# Side-chain swaps in a helical minibinder against an ACB domain

The starting design is a 66-residue minibinder that lays two helices against a eukaryotic ACB (acyl-CoA-binding) domain-containing protein. Every structure and outcome described here comes from computational prediction, not from measurement.

Target sequence: MGLQEDFEGAAERISNTPGPNNDEMLELYGLFKQAKVGDNNTAKPGLLDLKGKKKWEAWNNKKGMSTEDAMKAYIELVDSLLAKYAPQAAPA

Starting binder sequence: SDERARRNRLAELRMLLAINEMFRGPAEEPRDMARRGLESPEEAALIERFFQEMDDHQAAYNELAQ

Co-folded model of the target and the binder:
């Protein structure tokens, strides 16, 4: 209950935060996929599928990480990126 | 719940849209070449699938975000 909700909240907050660079976005993607799907068992994409290859590598690099550990790592990464790119939000 | 699932899917789609934009520029020249017949049929199909995926993600986001 708590970890899953924290994971989902983190995903929502970071998805609305501009700033993260390509490598940071791919790291978020890899942890997100590992947390939601588990180990990458798909074939590596071909030569011209640069997006697919980068996404595949980001996810494949997390192979073996448990769902729980992937969620915790994702939340930690989101917190650090929010601190870096979304300092104290403007008050309503 | 259905609302939490919706919000989670929206967050996922926003992430995918952002990743798609990383590659939109680099993919334009290969797409032009494929449409001019300068790539193999296999490579041309892969390139068009990339752009179709981008359109599909945008459409899913738009529908769900209503």
């Amino acid at each position: 209950m708590g970890l899953q909700e924290d994971f989902e909240g983190a995903a929502e907050r970071i998805s609305n935060t501009p700033g993260p660079n390509n490598d940071e976005m791919l790291e978020l993607y890899g942890l997100f996929k590992q947390a939601k799907v588990g180990d990458n068992n798909t074939a590596k994409p071909g030569l011209l599928d640069l997006k697919g290859k980068k996404k595949w590598e980001a996810w494949n690099n997390k192979k073996g990480m448990s769902t729980e550990d992937a969620m915790k790592a994702y939340i930690e990464l989101v917190d650090s990126l929010l601190a870096k790119y979304a300092p104290q939000a403007a008050p309503a | 719940s259905d609302e939490r699932a919706r919000r989670n899917r929206l967050a996922e789609l926003r992430m995918l849209l952002a990743i798609n934009e990383m590659f939109r520029g680099p993919a334009e020249e290969p797409r032009d070449m494929a449409r001019r017949g300068l790539e193999s049929p296999e490579e041309a199909a892969l390139i068009e699938r990339f752009f179709q995926e981008m359109d599909d993600h945008q459409a899913a986001y738009n529908e769900l975000a209503q």

Helix 1 supplies most of the interface. Near its start, binder Arg4 and Arg7 form salt bridges with target glutamates. In the middle, binder Arg14 hydrogen-bonds to target Ser15 and Asn16, while binder Glu12, Met15, Leu16 and Ile19 cover the aromatic patch of target Tyr29 and Phe32. Further along, binder Asn20 and Phe23 meet target Lys51. Helix 2 rests against target Leu48, Asp49 and Lys51.

Each variant is compared with the parent sequence, meaning the best design up to that point.

## 1. E12H+R14Y

The pair E12H+R14Y is predicted to be severely damaging. In the parent sequence, binder Glu12 lies against target Phe32, and binder Arg14 hydrogen-bonds to target Ser15 and Asn16. The variant cannot be placed reliably on the target. Rigid rings may be poor substitutes for these flexible, charged side chains, but the effects of the two swaps cannot be separated.

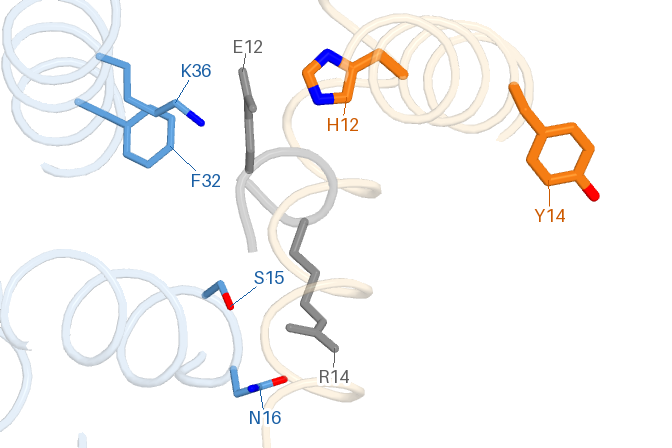
E12H+R14Y is laid onto the parent sequence's pose, with old side chains in gray, new ones in orange, and target Ser15, Asn16, Phe32 and Lys36 in blue. In every panel, a dashed line is a polar contact in that particular model; a bond that most other predictions lack is treated as absent in the text.

## 2. P30L

P30L is predicted to be damaging. Neither proline nor leucine at this helix 1 position keeps a consistent contact with the target. Elsewhere, binder Arg4 gains packing against target Glu8 and binder Met15 against target Leu28, so the contacts do not explain the setback.

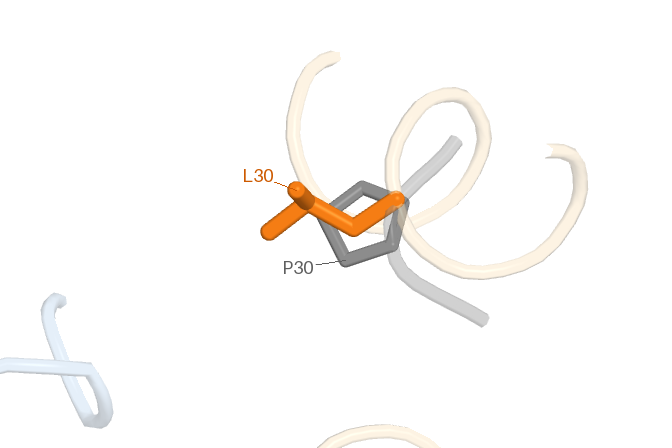
P30L is shown with no target residue near enough to draw.

## 3. E39L

The swap E39L is predicted to be advantageous, and it enters the parent sequence. Binder Glu39 sits in a loop and only grazes target Leu48, while the leucine has no lasting contact with the target. The benefit may come from the binder's own loop conformation, since the interface offers no explanation.

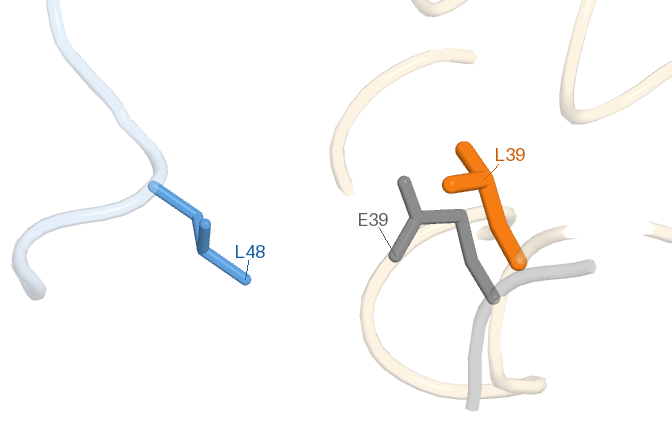
E39L appears with target Leu48.

## 4. P30L

Repeated on the parent sequence that carries E39L, P30L is again predicted to be damaging. The leucine now brushes target Leu48 and Leu50, but binder Arg14 loses its hydrogen bond to target Ser15 and its packing against target Asn16. Proline constrains the backbone, so replacing it might alter how distant parts of helix 1 sit.

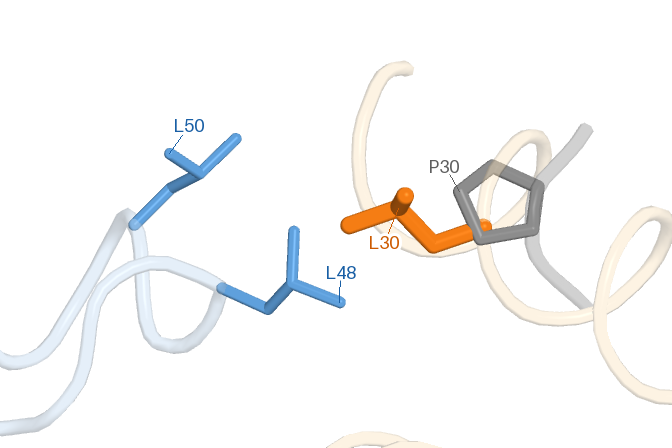
P30L is drawn beside target Leu48 and Leu50.

## 5. F23W

F23W is predicted to be strongly damaging. Binder Phe23 nestles against target Leu50, Lys51 and Lys54, where the lysines' hydrocarbon stems can help form a nonpolar seat. With tryptophan, no dependable binding arrangement emerges. The seat probably fits a single ring but cannot accommodate the larger indole.

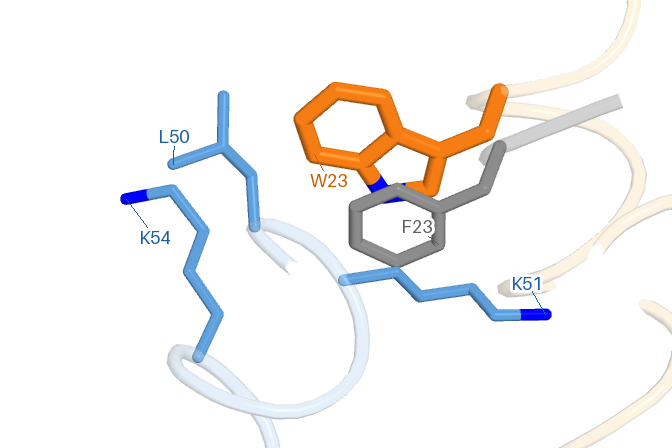
F23W is shown among target Leu50, Lys51 and Lys54.

## 6. N20V

For N20V, the predicted effect is severely damaging. Binder Asn20 hydrogen-bonds to target Lys51, whereas the variant has no well-defined position on the target. A valine side chain cannot accept that bond, and its branching close to the backbone is unfavorable in a helix. Either property could contribute.

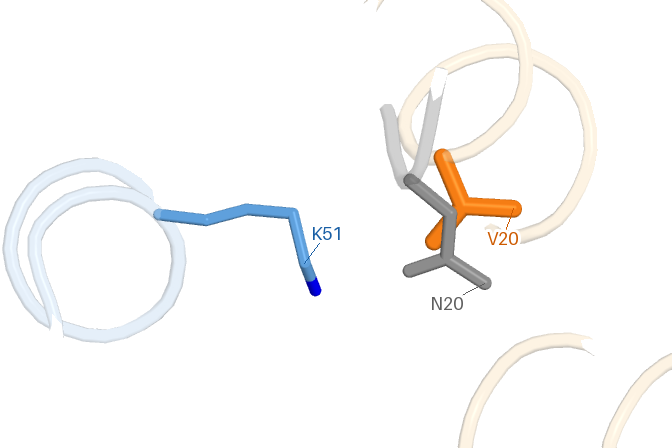
N20V appears next to target Lys51.

## 7. R7Q+I19M

Together, R7Q+I19M are predicted to be highly damaging. Binder Arg7 forms a salt bridge with target Glu12, and binder Ile19 rests on target Tyr29 and Lys55. The variant's placement is too uncertain to give new contacts. Glutamine removes a charge and methionine replaces a compact shape with a flexible one, and either or both may be responsible.

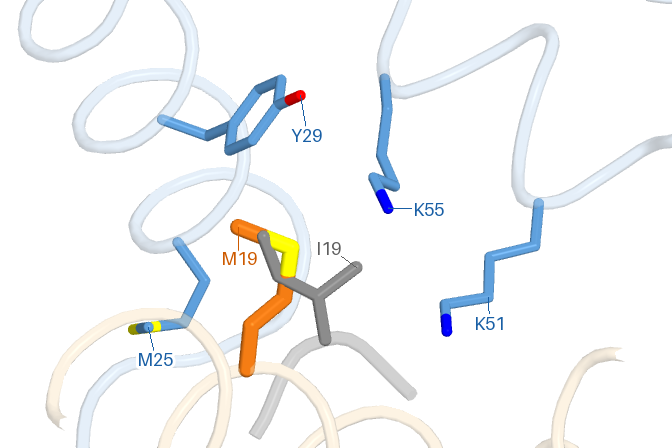
The I19M swap is shown with target Met25, Tyr29, Lys51 and Lys55.

## 8. A18R+F50I

A18R+F50I is predicted to be advantageous, and both swaps are carried forward. Binder Ala18 scarcely reaches target Met25, whereas arginine lies along it and hydrogen-bonds to the backbone of target Thr17. This uses both parts of arginine, its nonpolar stem and its polar tip.

On helix 2, binder Phe50 had leaned on target Lys51. Isoleucine meets target Asp49 instead, and binder Leu46 loses its packing with target Leu48. The arginine's reach is a plausible source of the gain, although neither swap is tested alone.

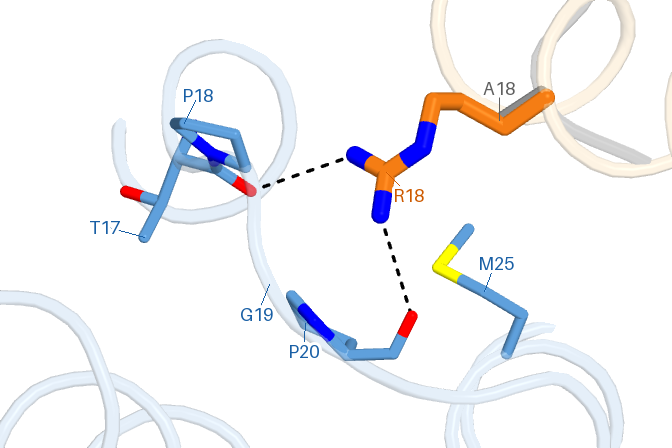
A18R is drawn with target Thr17, Pro18, Gly19, Pro20 and Met25.

## 9. R7K+R14Q

The variant R7K+R14Q is predicted to be damaging. Binder Lys7 preserves the salt bridge to target Glu12 and adds packing against it. Binder Gln14 keeps the hydrogen bond to target Ser15 but, unlike arginine, does not lie against target Asn16. Shorter reach at position 14 may matter, though a cost from the lysine cannot be excluded.

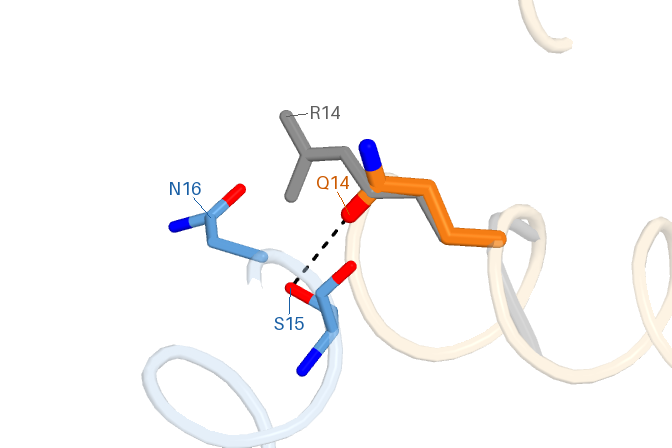
R14Q appears with target Ser15 and Asn16.

## 10. M15V+I19Y

Combining M15V+I19Y is predicted to be severely damaging. Binder Met15 covers target Tyr29 and Phe32, with binder Ile19 alongside on target Tyr29 and Lys55. The variant finds no convincing fit. Valine may be too short to span the aromatic patch, and tyrosine may be too bulky for the space beside it.

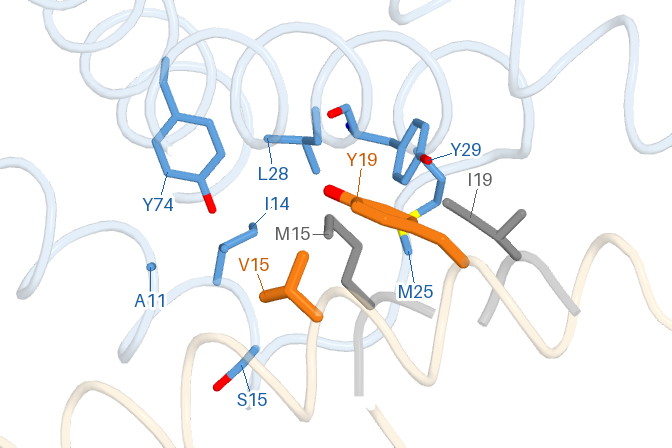
M15V+I19Y is shown with target residues including Met25, Leu28, Tyr29 and Tyr74.

## 11. A11L

A11L is predicted to be strongly damaging. Binder Ala11 faces the target's own Ala11, and leucine extends that contact to target Glu12. Salt bridges also appear from binder Arg4 to target Glu5 and from binder Glu12 to target Lys33, while binder Met15 reaches target Leu28. These gains do not account for the outcome. One possibility is that the helices approach closely here, so a larger side chain disturbs their fit even as it touches more.

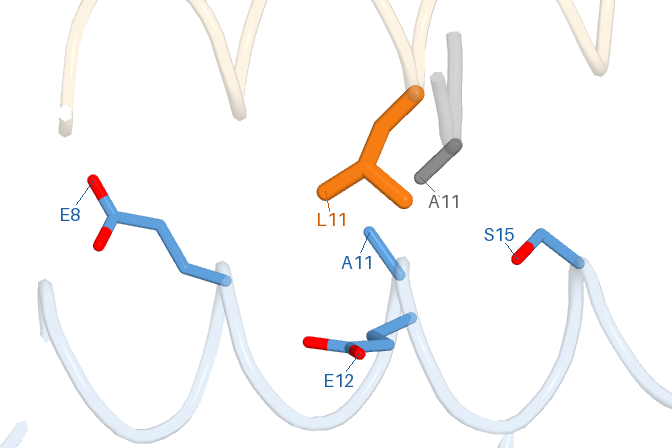
A11L is drawn opposite target Glu8, Ala11, Glu12 and Ser15.

## 12. N20V+I50Y

With N20V+I50Y, the change is predicted to be highly damaging. The swaps replace binder Asn20, which hydrogen-bonds to target Lys51, and binder Ile50, which touches target Asp49. No trustworthy model of the complex results. N20V alone has a similar effect in variant 6, so this says little about tyrosine at position 50.

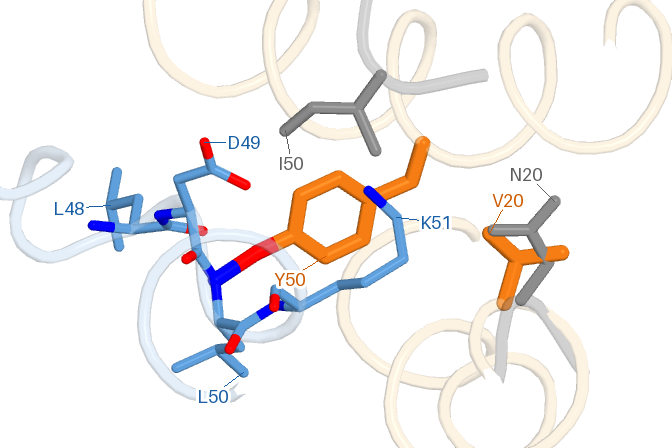
N20V+I50Y appears with target Leu48, Asp49, Leu50 and Lys51.

## 13. E12D+R14F

E12D+R14F is predicted to be severely damaging. The parent sequence sets binder Glu12 against target Phe32 and binder Arg14 against target Ser15 and Asn16, but the variant's position is unresolved. Aspartate keeps the charge with less reach, and the phenylalanine ring cannot reproduce arginine's hydrogen bonding. As in variant 1, both positions change at once, so the cause remains ambiguous.

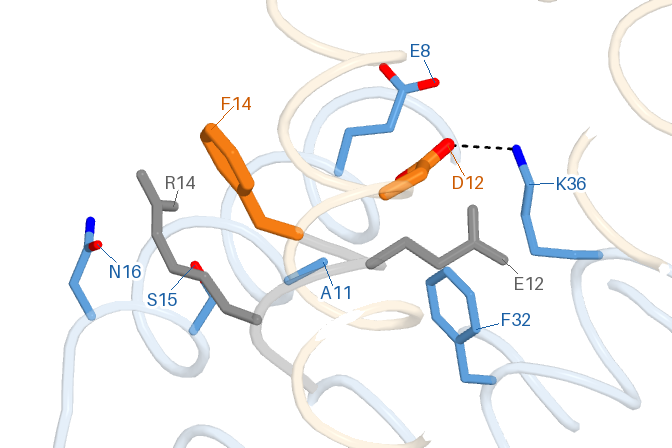
E12D+R14F is shown with target residues including Ser15, Asn16, Phe32 and Lys36.

## 14. L16E+P30L

The pair L16E+P30L is predicted to be advantageous, and both swaps join the parent sequence. Binder position 16 trades leucine's packing against target Tyr29 for a glutamate salt bridge to target Lys55. Binder position 30 only skims target Leu48, before and after. Binder Leu46 regains its contact with target Leu48, while binder Ala11 loses its contact with target Ala11.

Because P30L alone is damaging in variants 2 and 4, the new charge pair is the likelier explanation. That remains an inference, as L16E is not tested alone and the surrounding sequence has changed.

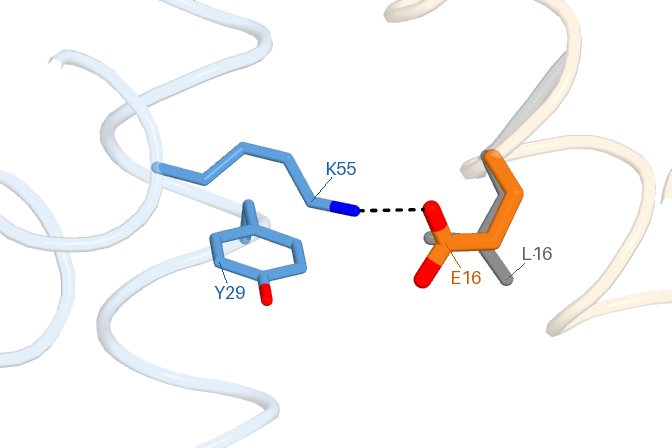
L16E is drawn with target Tyr29 and Lys55.

## 15. E43Q

E43Q is predicted to be tolerated, with essentially no change, and the parent sequence keeps its glutamate. Both side chains lie against target Leu48 from helix 2. Their shapes are similar, which suggests that this contact with a nonpolar residue does not depend on charge.

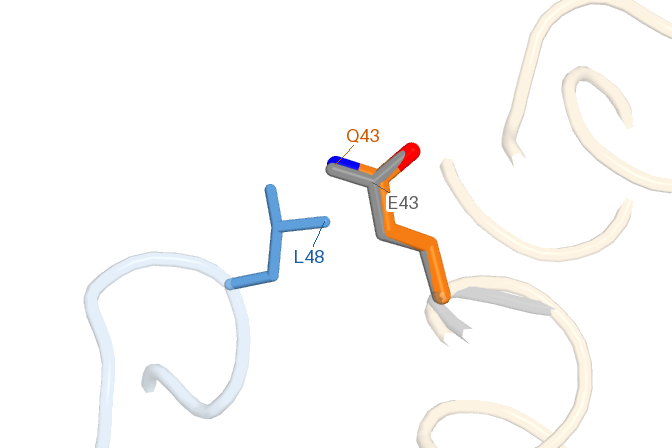
E43Q appears beside target Leu48.

## 16. R14P+M15L

The swaps R14P+M15L are predicted to be strongly damaging. Binder Pro14 still touches target Ser15 but lacks arginine's hydrogen bonds to target Ser15 and Asn16. Binder Leu15 retains methionine's contacts with target Tyr29 and Phe32 and adds target Leu28. Packing shifts elsewhere along helix 1, and binder Glu12 loses a salt bridge to target Lys36. Proline is the natural suspect because it also interrupts a helix's backbone hydrogen bonds, but the leucine may contribute.

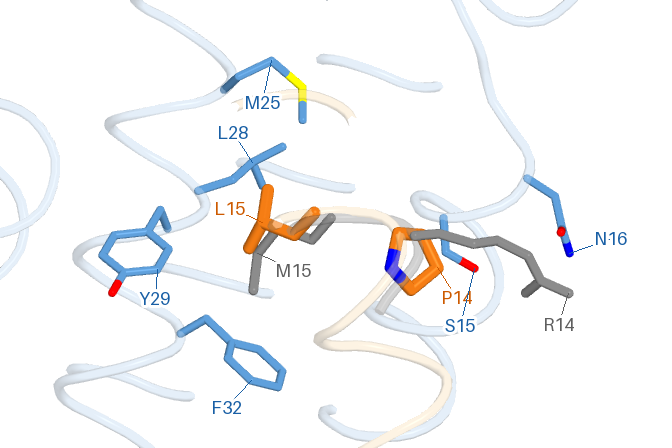
R14P+M15L is shown with target Ser15, Asn16, Met25, Leu28, Tyr29 and Phe32.

## 17. R4T+L46N

R4T+L46N is predicted to be tolerated, leaving the design about level, and is not carried forward. Binder Arg4's salt bridges to target Glu5 and Glu8 give way to a glancing threonine contact with the latter. Binder position 46 exchanges packing against target Leu48 and Asp49 for a hydrogen bond to the backbone of target Leu47. Binder Glu43 and Ile47 also gain packing against target Leu47 and Leu48, respectively. Both positions may be permissive, or gains may offset losses.

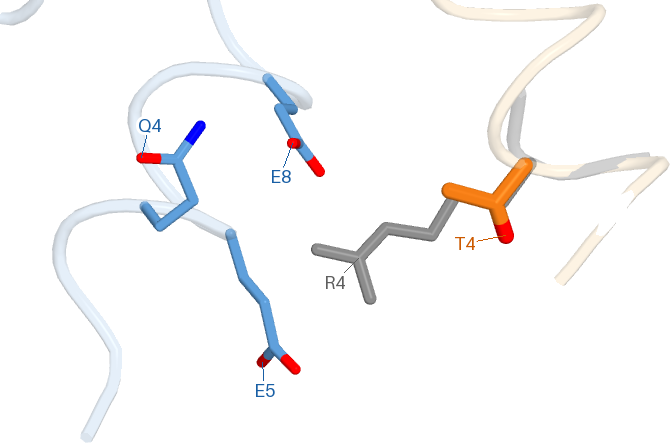
R4T is drawn with target Gln4, Glu5 and Glu8.

## 18. R18K+I47R

R18K+I47R is predicted to be highly damaging. Binder Lys18 keeps arginine's contacts with target Met25 and the Thr17 backbone, and adds hydrogen bonds to the backbone of target Ile14 and Ser15. Binder Ile47 lightly touches target Leu48, while arginine there has no persistent partner on the target. With packing also gained elsewhere, the contacts leave the outcome unexplained. Ile47 might help hold the binder's helices together, a role that a charged residue would fill poorly.

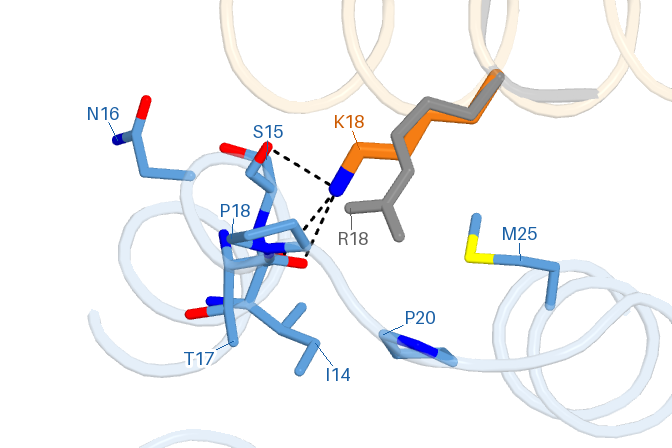
R18K appears with target residues including Ile14, Ser15, Thr17 and Met25.

## The best design and what the target favors

The best design is variant 14, which carries L16E+A18R+P30L+E39L+F50I. Relative to the start, this combination is predicted to be strongly advantageous, and its interface is modelled with confidence.

Final binder sequence: SDERARRNRLAELRMELRINEMFRGPAEELRDMARRGLLSPEEAALIERIFQEMDDHQAAYNELAQ

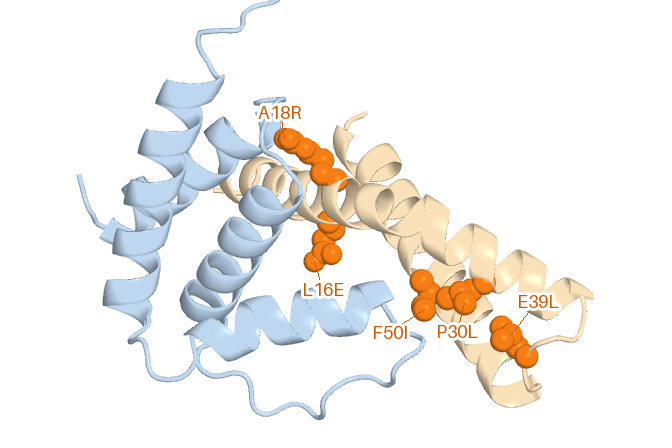
The whole complex shows the target in pale blue and the binder in pale orange, with side chains that differ from the start as orange spheres.

The predictions favor a helix with a closely fitted nonpolar center. Binder Met15 and Ile19 cover the patch around target Tyr29, binder Met22 meets target Asn22, Met25 and Leu26, and binder Phe23 sits against target Leu50, Lys51 and Lys54. Single swaps favor phenylalanine over tryptophan at binder position 23 and alanine over leucine at 11. The evidence for binder Met15 and Ile19 comes only from paired swaps, and Met22 is never varied.

Around that center, the predictions favor polar side chains matched to their partners. Binder Arg7 pairs with target Glu12, while binder Arg14 and Arg18 offer long hydrogen-bond donors to the stretch from target Ser15 to Thr17. The target's lysines are met by acids or hydrogen-bond acceptors: binder Glu12 pairs with target Lys36, binder Glu16 with target Lys55, and binder Asn20 and Glu53 with target Lys51. On helix 2, binder Glu43, Leu46 and Ile50 cover the target loop at Leu48 and Asp49. There is some latitude at binder position 43, and at 4 and 46 when changed together.

The predictions argue against extra bulk at binder positions 11 and 23 and against valine in place of Asn20. They also disfavor every tested pair that replaces binder Arg14 or Ile19. Added contacts alone are a poor guide, since several damaging variants gain them. What the predictions favor is a side chain whose size, charge and hydrogen bonding suit its site.